# Side-chain swaps in a nanobody against a Bacillota transporter

The nanobody covers a patch of β-strands and neighboring loops on a transporter from Bacillota. The surface is largely hydrophobic, with charged side chains at its margins.

Target sequence, possibly a single domain of the protein: MGFIPQQGPTSPPPSYVPQMSPYAVDLGTISGCLDQYTFIWLNNGDSFWFYLTFVGRTSILGYRFFGGRWNPYTVNLREIISFSCY

Starting nanobody: QVQLQESGGGLVQAGGSLRLSCAASGRTFGISIVAWFRQTPGKEREFVAAIFWSSGATLYADSVKGRLTISRGNAKNTVSLQMNVLKPDDTAVYYCAAAVRTSRRLERYWGQGTQVTVSS

This is the structural model for those sequences.
């Protein structure tokens, strides 16, 4: 049996897309999403599932789900308009 | 338990170079990400660079692209940060960080930091 090395979470993200909160989101609380599937909305209109592994002052680091797999990715906090994690 | 030890910090003139090293020891099986963050007084730690262990992929903050290079070091479980064309704005304590996968979680570990001071 062959194994593909894992990059990020062992499971794909939820199959649904969350609804963006009607209330203001405090980006300072994003660290509460560490080690969780986190849905992120960007100010350029992109949105995606992210797996949050590190939070810095200006950016987050982890994996973005794209092309059926988790890909290394970093996101500038100033580009994020909202997020939701479970 | 993973322990991270940074080395290579110091004082350098603007335009100069330094090479930082981070050595991981202890239960290092399952390392997935090794990253450098930096911190100035009164601010939280800022992402600098990361290397993803299984793929070898690297990511950089926009402020350091083209000047800093993260790579695996020569010794087992080490990572290097080559820092070129240093600017006074690069002055900070540089922390090595690692995300280590257990069966169900990532655990995060931080080193004690190494000071980099760039004088004009």
């Amino acid at each position: 049996m062959g194994f593909i090395p894992q990059q990020g979470p062992t499971s794909p993200p939820p199959s649904y897309v969350p609804q963006m909160s009607p209330y203001a989101v405090d980006l300072g609380t994003i660290s509460g999403c560490l080690d969780q599937y986190t849905f992120i909305w960007l100010n350029n209109g992109d949105s995606f599932w992210f797996y949050l592994t590190f939070v810095g002052r200006t950016s987050i680091l982890g994996y973005r789900f794209f092309g059926g797999r988790w890909n290394p990715y970093t996101v500038n906090l100033r580009e994020i308009i909202s997020f939701s994690c479970y | 338990q993973v322990q991270l030890q940074e080395s290579g910090g110091g004082l350098v003139q603007a335009g100069g170079s330094l090479r930082l090293s981070c050595a991981a020891s202890g239960r290092t099986f399952g390392i997935s990400i090794v990253a450098w963050f930096r911190q100035t007084p009164g601010k939280e730690r800022e992402f600098v660079a990361a290397i993803f262990w299984s793929s070898g992929a690297t990511l950089y903050a926009d402020s350091v692209k083209g000047r800093l290079t993260i790579s695996r070091g020569n010794a087992k479980n080490t990572v290097s940060l080559q820092m070129n064309v240093l600017k006074p704005d690069d002055t900070a304590v540089y922390y090595c960080a690692a995300a280590v996968r257990t069966s169900r979680r990532l655990e995060r570990y931080w080193g004690q930091g190494t000071q980099v001071t760039v004088s004009s």

Every structure here is a model, and computation rather than measurement decides whether a swap helps, hurts or leaves binding alone. Numbering runs sequentially along each chain and follows no antibody scheme.

Each variant is built on and compared with the reference, the best design so far, which is initially the starting nanobody. All swaps are in the binder.

## I33L

What happens when Ile33 in CDR1 becomes leucine? Predicted binding is weaker. Ile33 rests against the target's Thr53, Phe54 and Tyr63, whereas in the variant the nanobody docks differently and Leu33 meets target Ile81. The contacts do not explain why so modest a change in shape moves the binder.

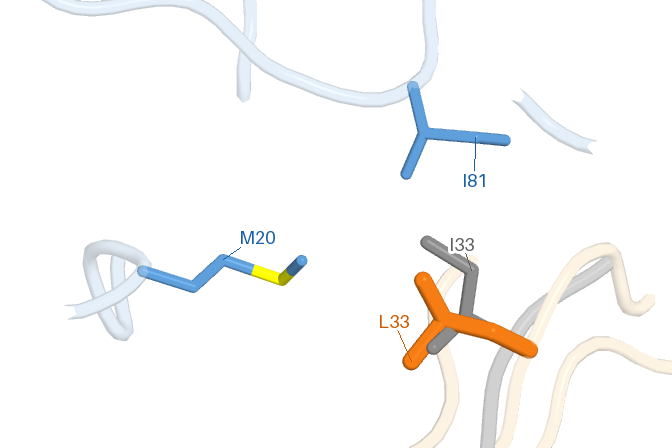
An overlay shows I33L with target Met20 and Ile81, with the old side chain in gray, the new one in orange and target residues in blue. Here and below, any dashes link polar atoms that lie close in one sampled model; the text goes by what most predictions agree on, which may be fewer bonds.

## I33R

How does arginine fare at the same position? Computed binding goes down sharply. The isoleucine's contacts with target Thr53, Phe54 and Tyr63 give way to a complex that cannot be modelled reliably. A long, charged side chain probably suits this uncharged, aromatic patch poorly.

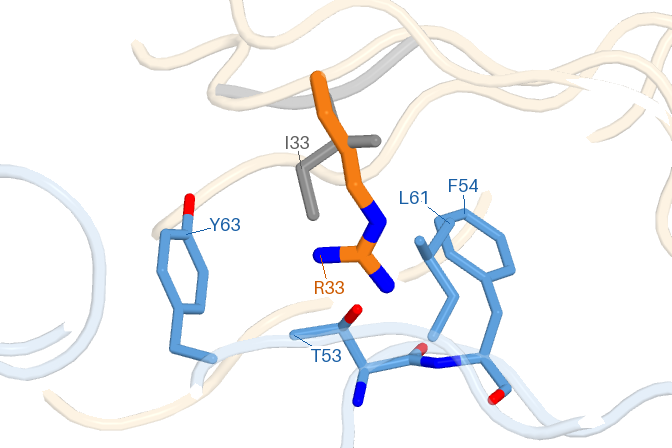
I33R is overlaid beside target Thr53, Phe54, Leu61 and Tyr63.

## I33L/A57S

What if leucine at 33 is joined by serine at CDR2 position 57? The pair comes out behind in the prediction. Ala57 originally touches target Pro72, but the binder again shifts, with Leu33 against target Ile81 and Ser57 hydrogen-bonded to the backbone of target Asn44. Since I33L alone also loses ground, the serine's new bond appears to offer no rescue.

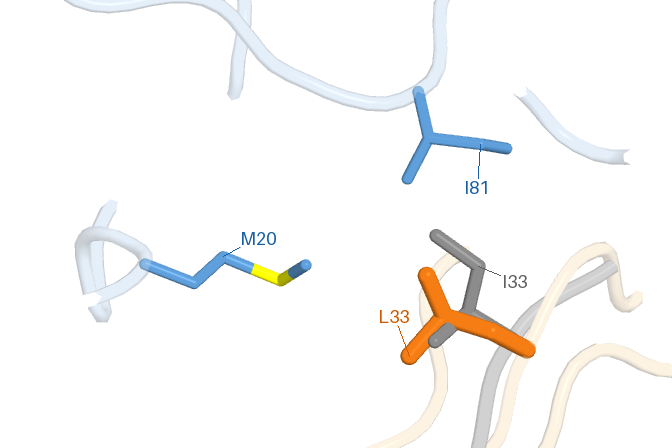
The I33L swap of this pair is overlaid near target Met20 and Ile81.

## A98W/R108M

What follows from placing tryptophan at 98 and methionine at 108, both in CDR3? The combination is expected to reduce affinity greatly. Ala98 only grazes target Phe54, while Arg108 lies against target Leu34 and Phe54, forms a salt bridge with Asp35 and hydrogen-bonds to the Thr53 backbone. The variant has no dependable docking arrangement. Either the tryptophan's bulk or the loss of arginine's polar tip could be responsible.

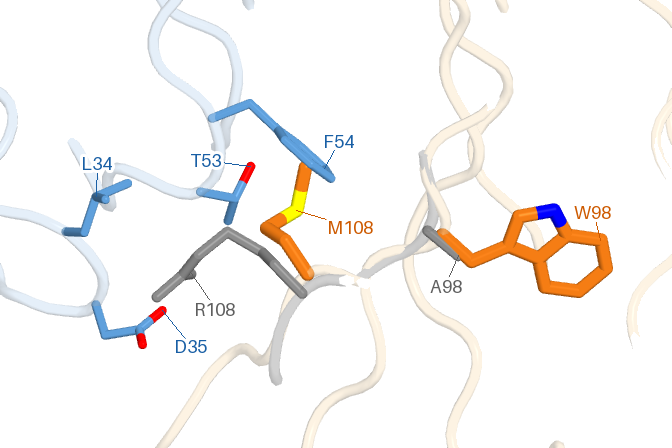
A98W and R108M are overlaid with target Leu34, Asp35, Thr53 and Phe54.

## R101H/R108Y

Suppose CDR3's Arg101 and Arg108 become histidine and tyrosine: how does binding respond? Predicted binding is far weaker. In the reference, Arg101 hydrogen-bonds to the backbone of target Gly8, and Arg108 pairs with target Asp35. The variant's placement is uncertain. Rigid rings may be poor substitutes for these long, flexible chains, though their separate effects are unknown.

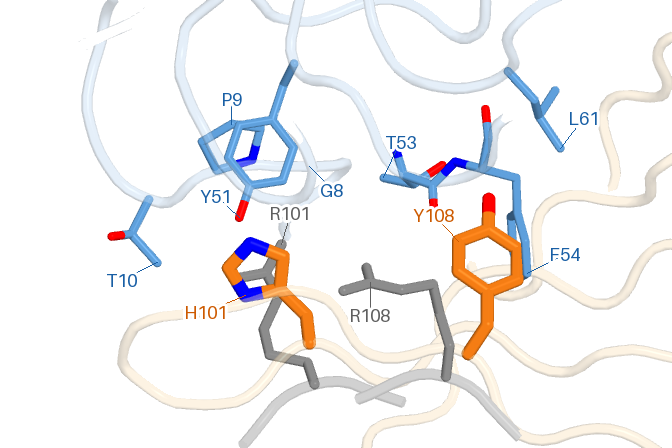
An overlay places R101H and R108Y among target residues including Gly8, Tyr51, Thr53 and Phe54.

## R108I

What does isoleucine at 108 do on its own? It is predicted to be severely damaging, and no trustworthy complex emerges. Isoleucine is hydrophobic like the target's Leu34 and Phe54, but it is short and branched, and its side chain cannot replace arginine's polar bonds to Asp35 and the Thr53 backbone. Hydrophobic character alone seems insufficient here.

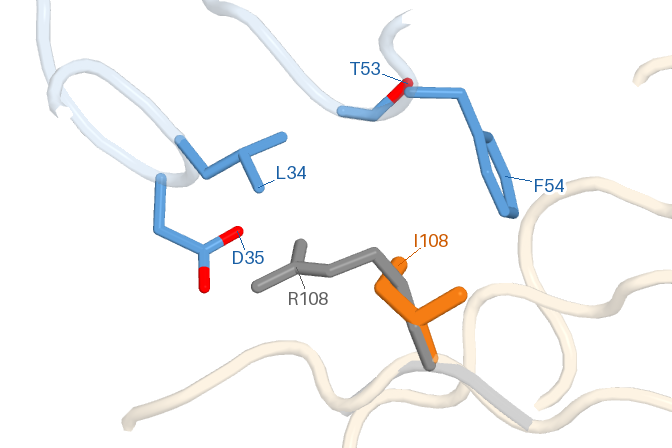
R108I is superposed next to target Leu34, Asp35, Thr53 and Phe54.

## V34M

What is the effect of methionine in place of CDR1's Val34? The swap is predicted to be tolerated, with binding about the same. Neither side chain holds a lasting contact with the target, which may explain the indifference. Elsewhere, binder Asp62 gains a hydrogen bond to target Asn76 without evident benefit. The reference keeps its valine.

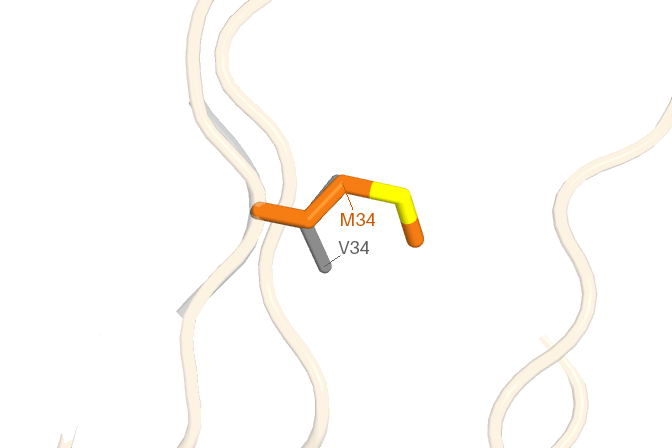
V34M is shown with no target residue near enough to draw.

## I33Y/R101N

How does the binder do with tyrosine at 33 and asparagine at 101? It comes out far behind in the prediction and cannot be positioned with confidence. Tyrosine may crowd the space that Ile33 fills beside target Thr53, Phe54 and Tyr63. Asparagine may be too short to reach the target's Gly8 backbone as Arg101 does. The pair leaves these possibilities unresolved.

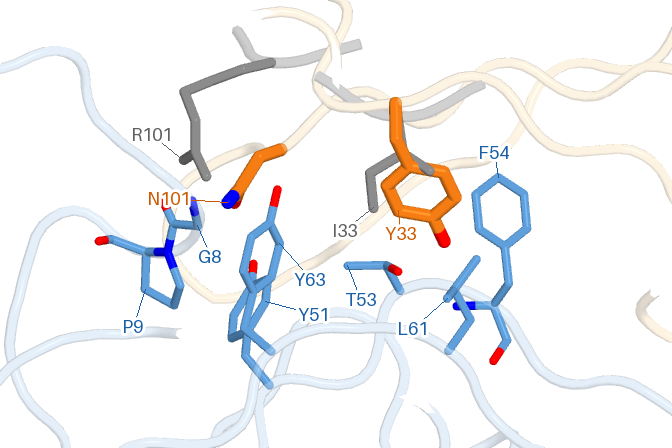
I33Y and R101N are overlaid with target residues including Gly8, Thr53, Phe54 and Tyr63.

## S103D/R108Q

What do aspartate at 103 and glutamine at 108 do to CDR3? Together they are expected to enhance affinity, and this variant becomes the reference. Position 103 has no persistent target contact before or after. Gln108 keeps arginine's contacts with target Leu34 and Phe54, adds Val55, and hydrogen-bonds to the backbone of Val55 instead of Thr53.

The salt bridge to target Asp35 passes from Arg108 to Arg101. Binder Glu44 pairs with target Arg57, while binder Lys43 loses its like-charge contact with that arginine. Ile33 trades target Tyr63 for Leu61. Glutamine's slim chain and polar tip plausibly suit the site, and the charges look better matched, but neither swap can take sole credit.

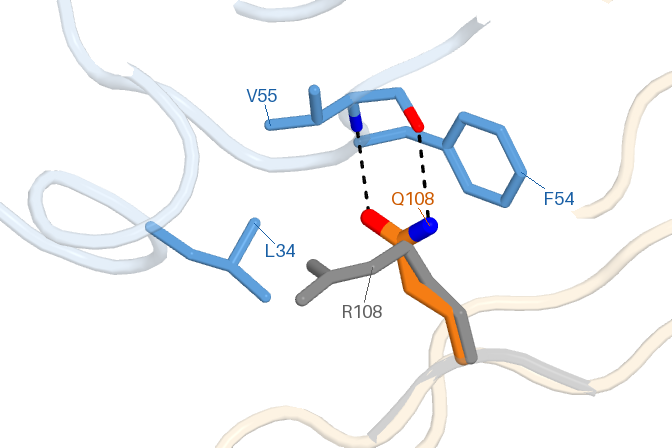
An overlay shows R108Q with target Leu34, Phe54 and Val55.

## L59Y/A97P

What comes of tyrosine at CDR2 position 59 with proline at CDR3 position 97? Computed binding drops steeply, leaving no convincing model of the complex. In the reference, Leu59 lies along target Pro72 and Tyr73, and Ala97 sits against target Phe54. The larger ring may not fit, or proline may distort the backbone at the base of CDR3.

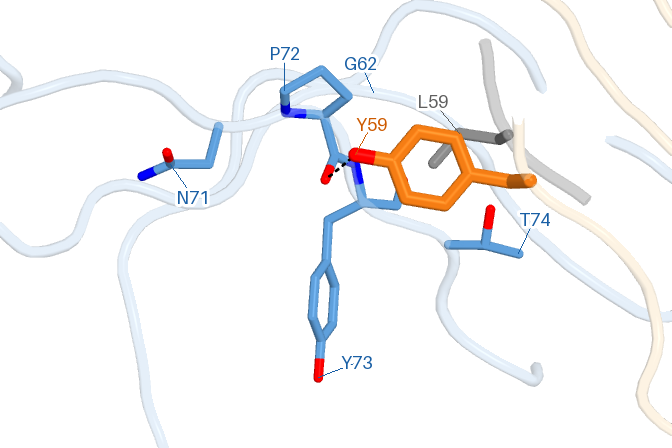
L59Y appears with target residues including Pro72, Tyr73 and Thr74.

## I33L

How does leucine at 33 behave on a reference carrying S103D/R108Q? Predicted binding is essentially unchanged. Leu33 retains the isoleucine's contacts with target Phe54 and Leu61 and adds Thr53, while binder Phe37 loses touch with target Gly56. The swap that was unfavorable in the starting design is neutral here, so its effect depends on the rest of the binder. Ile33 stays.

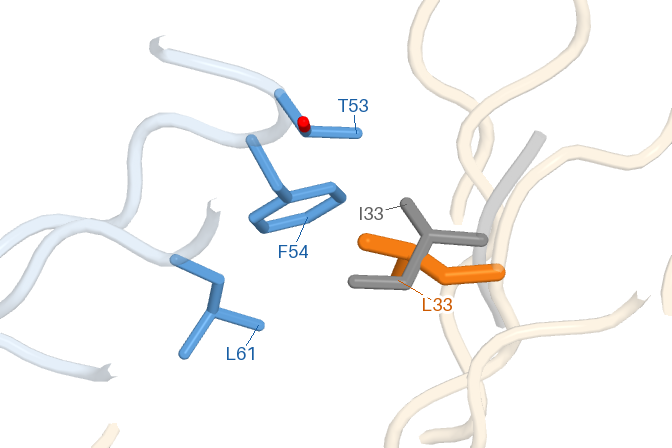
I33L is drawn beside target Thr53, Phe54 and Leu61.

## A99V

What happens when Ala99 in CDR3 grows to valine? The swap is expected to reduce affinity substantially. Alanine only brushes target Thr53 and Phe54, and with valine the docking becomes unreliable. A light contact need not mean spare room, and the extra methyl groups may crowd the target or the binder's own loop.

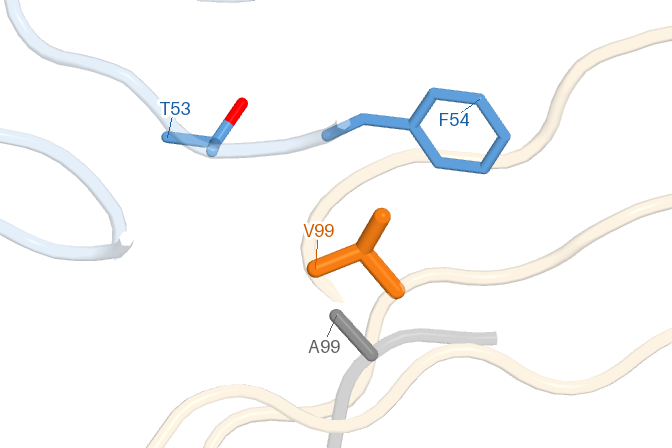
A99V is shown next to target Thr53 and Phe54.

## A98P/L106R

How does CDR3 respond to proline at 98 and arginine at 106? Predicted binding is much weaker, and the binder's position is left in doubt. Ala98 skims target Phe54, while Leu106 nestles against target Leu34, Asp35 and Thr53. Arginine might in principle pair with Asp35, but it sacrifices a compact hydrophobic side chain, and proline restricts the backbone. Either could account for the loss.

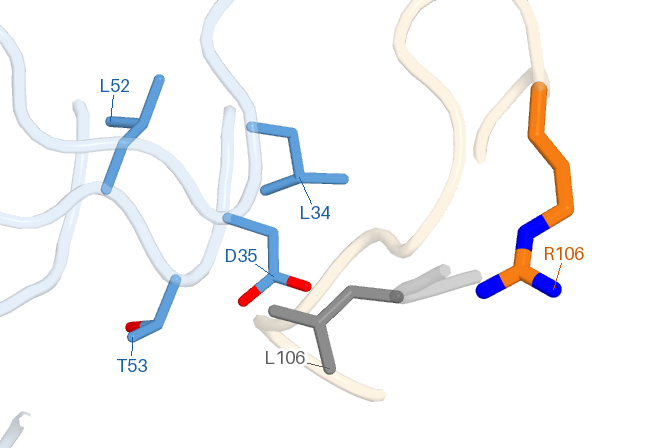
L106R is overlaid with target Leu34, Asp35, Leu52 and Thr53.

## T102I

What about isoleucine for Thr102 in CDR3? Computed binding goes up, and the swap is carried into the reference. Neither residue makes a sustained contact with the target, so the contacts do not explain the gain. An effect on the loop's shape is possible but unproven.

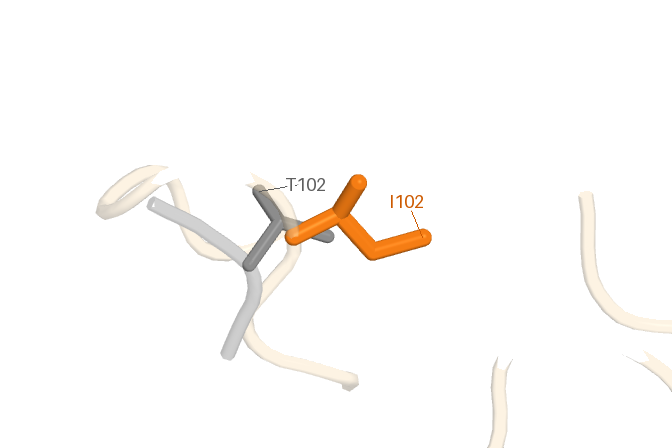
T102I is pictured with no target residue within drawing range.

## A50K

What does lysine do at CDR2 position 50? It is predicted to be highly damaging. Ala50 makes only glancing contact with target Leu61, and the lysine variant yields no credible bound arrangement. A long, charged chain would probably be cramped and poorly hydrated against this hydrophobic strand residue.

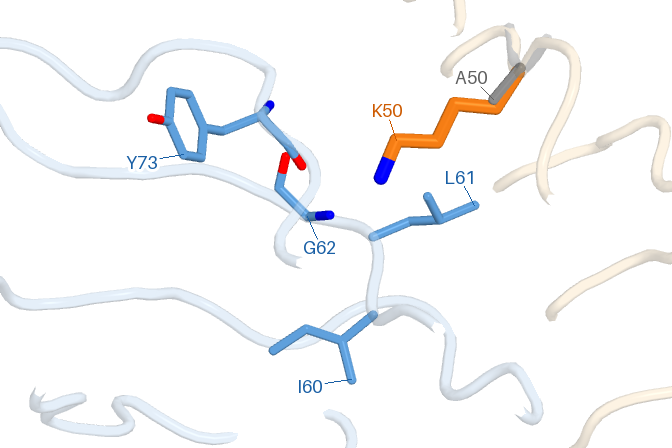
A50K is superposed near target Ile60, Leu61, Gly62 and Tyr73.

## L59Y/L106V

What results from tyrosine at 59 together with valine at 106? The variant falls well behind in the prediction, with no reliable placement on the target. It alters both the leucine against target Pro72 and Tyr73 and the leucine against target Leu34, Asp35 and Thr53. Tyrosine may be too bulky, or valine too short. Both variants containing L59Y fare badly, but neither isolates it.

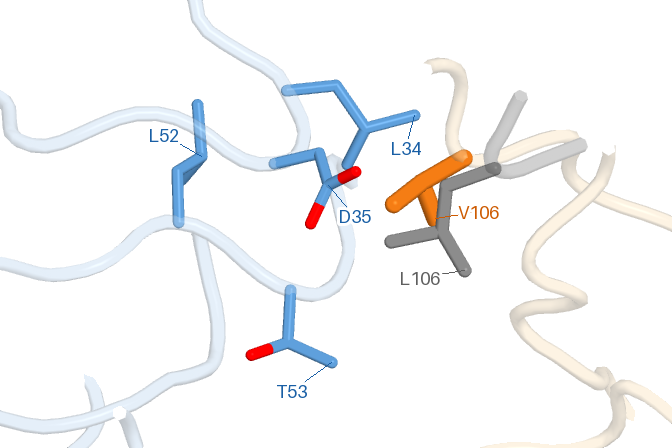
An overlay shows L106V beside target Leu34, Asp35, Leu52 and Thr53.

## I33W

How does tryptophan fare at position 33? Computed binding goes down by a wide margin. Ile33 fits against target Phe54 and Leu61, whereas the tryptophan variant cannot be docked convincingly. Taken with the arginine and tyrosine variants, this suggests that the site has little room beyond an isoleucine or leucine.

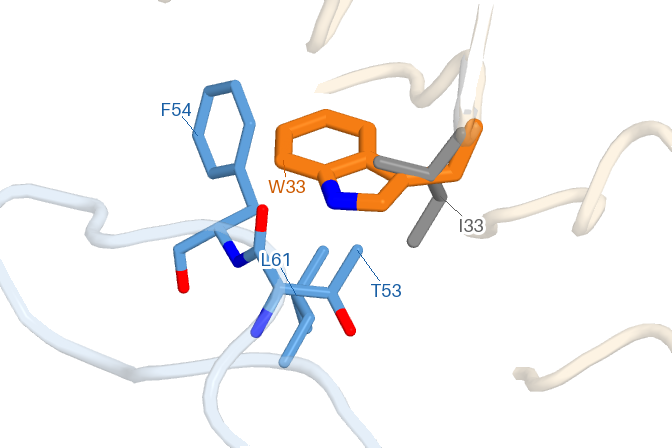
I33W is overlaid with target Thr53, Phe54 and Leu61.

## What the target wants from a binder

The best design overall carries T102I/S103D/R108Q. Its predicted binding is far stronger than that of the starting nanobody, and its interface is modelled with confidence.

Final sequence: QVQLQESGGGLVQAGGSLRLSCAASGRTFGISIVAWFRQTPGKEREFVAAIFWSSGATLYADSVKGRLTISRGNAKNTVSLQMNVLKPDDTAVYYCAAAVRIDRRLEQYWGQGTQVTVSS

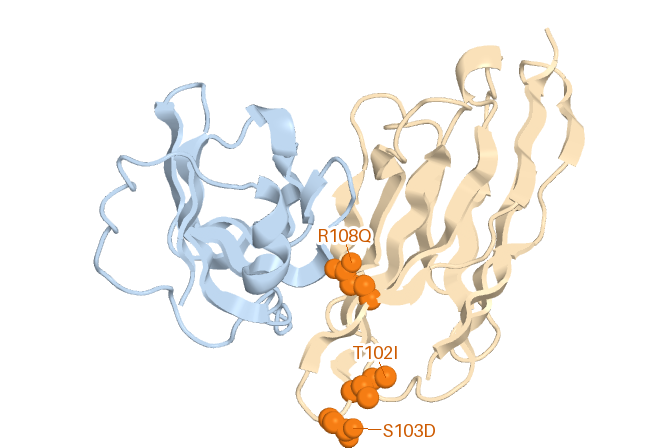
The whole final complex has the target in pale blue, the binder in pale orange and the side chains changed by T102I/S103D/R108Q as orange spheres.

The predictions favor close hydrophobic cover of the target's strands. Target Phe54 is the hub, surrounded by binder Ile33, Phe37, Ala97, Gln108 and Trp110. Binder Phe47 lies against target Leu61 and Thr74, while Phe52 and Leu59 cover the area around target Tyr63, Pro72 and Tyr73. Leu106 sits against target Leu34, Asp35 and Thr53. At the edge, binder Glu44 and Arg45 meet target Thr58.

Position 33 does best with a medium aliphatic side chain, and positions 50 and 99 with a small one. At 108 the predictions favor a flexible chain with a polar tip that can bond to the target's backbone. Glutamine does so in the company of Asp103, with Arg101 supplying the salt bridge to target Asp35. Isoleucine is preferred to threonine at 102, although it makes no steady contact.

The swaps to avoid are large or charged residues at 33, lysine at 50, valine at 99 and isoleucine at 108. Prolines at 97 or 98, tryptophan at 98, tyrosine at 59 and the replacements tried for Arg101 and Leu106 also look unfavorable, though that evidence comes only from paired swaps.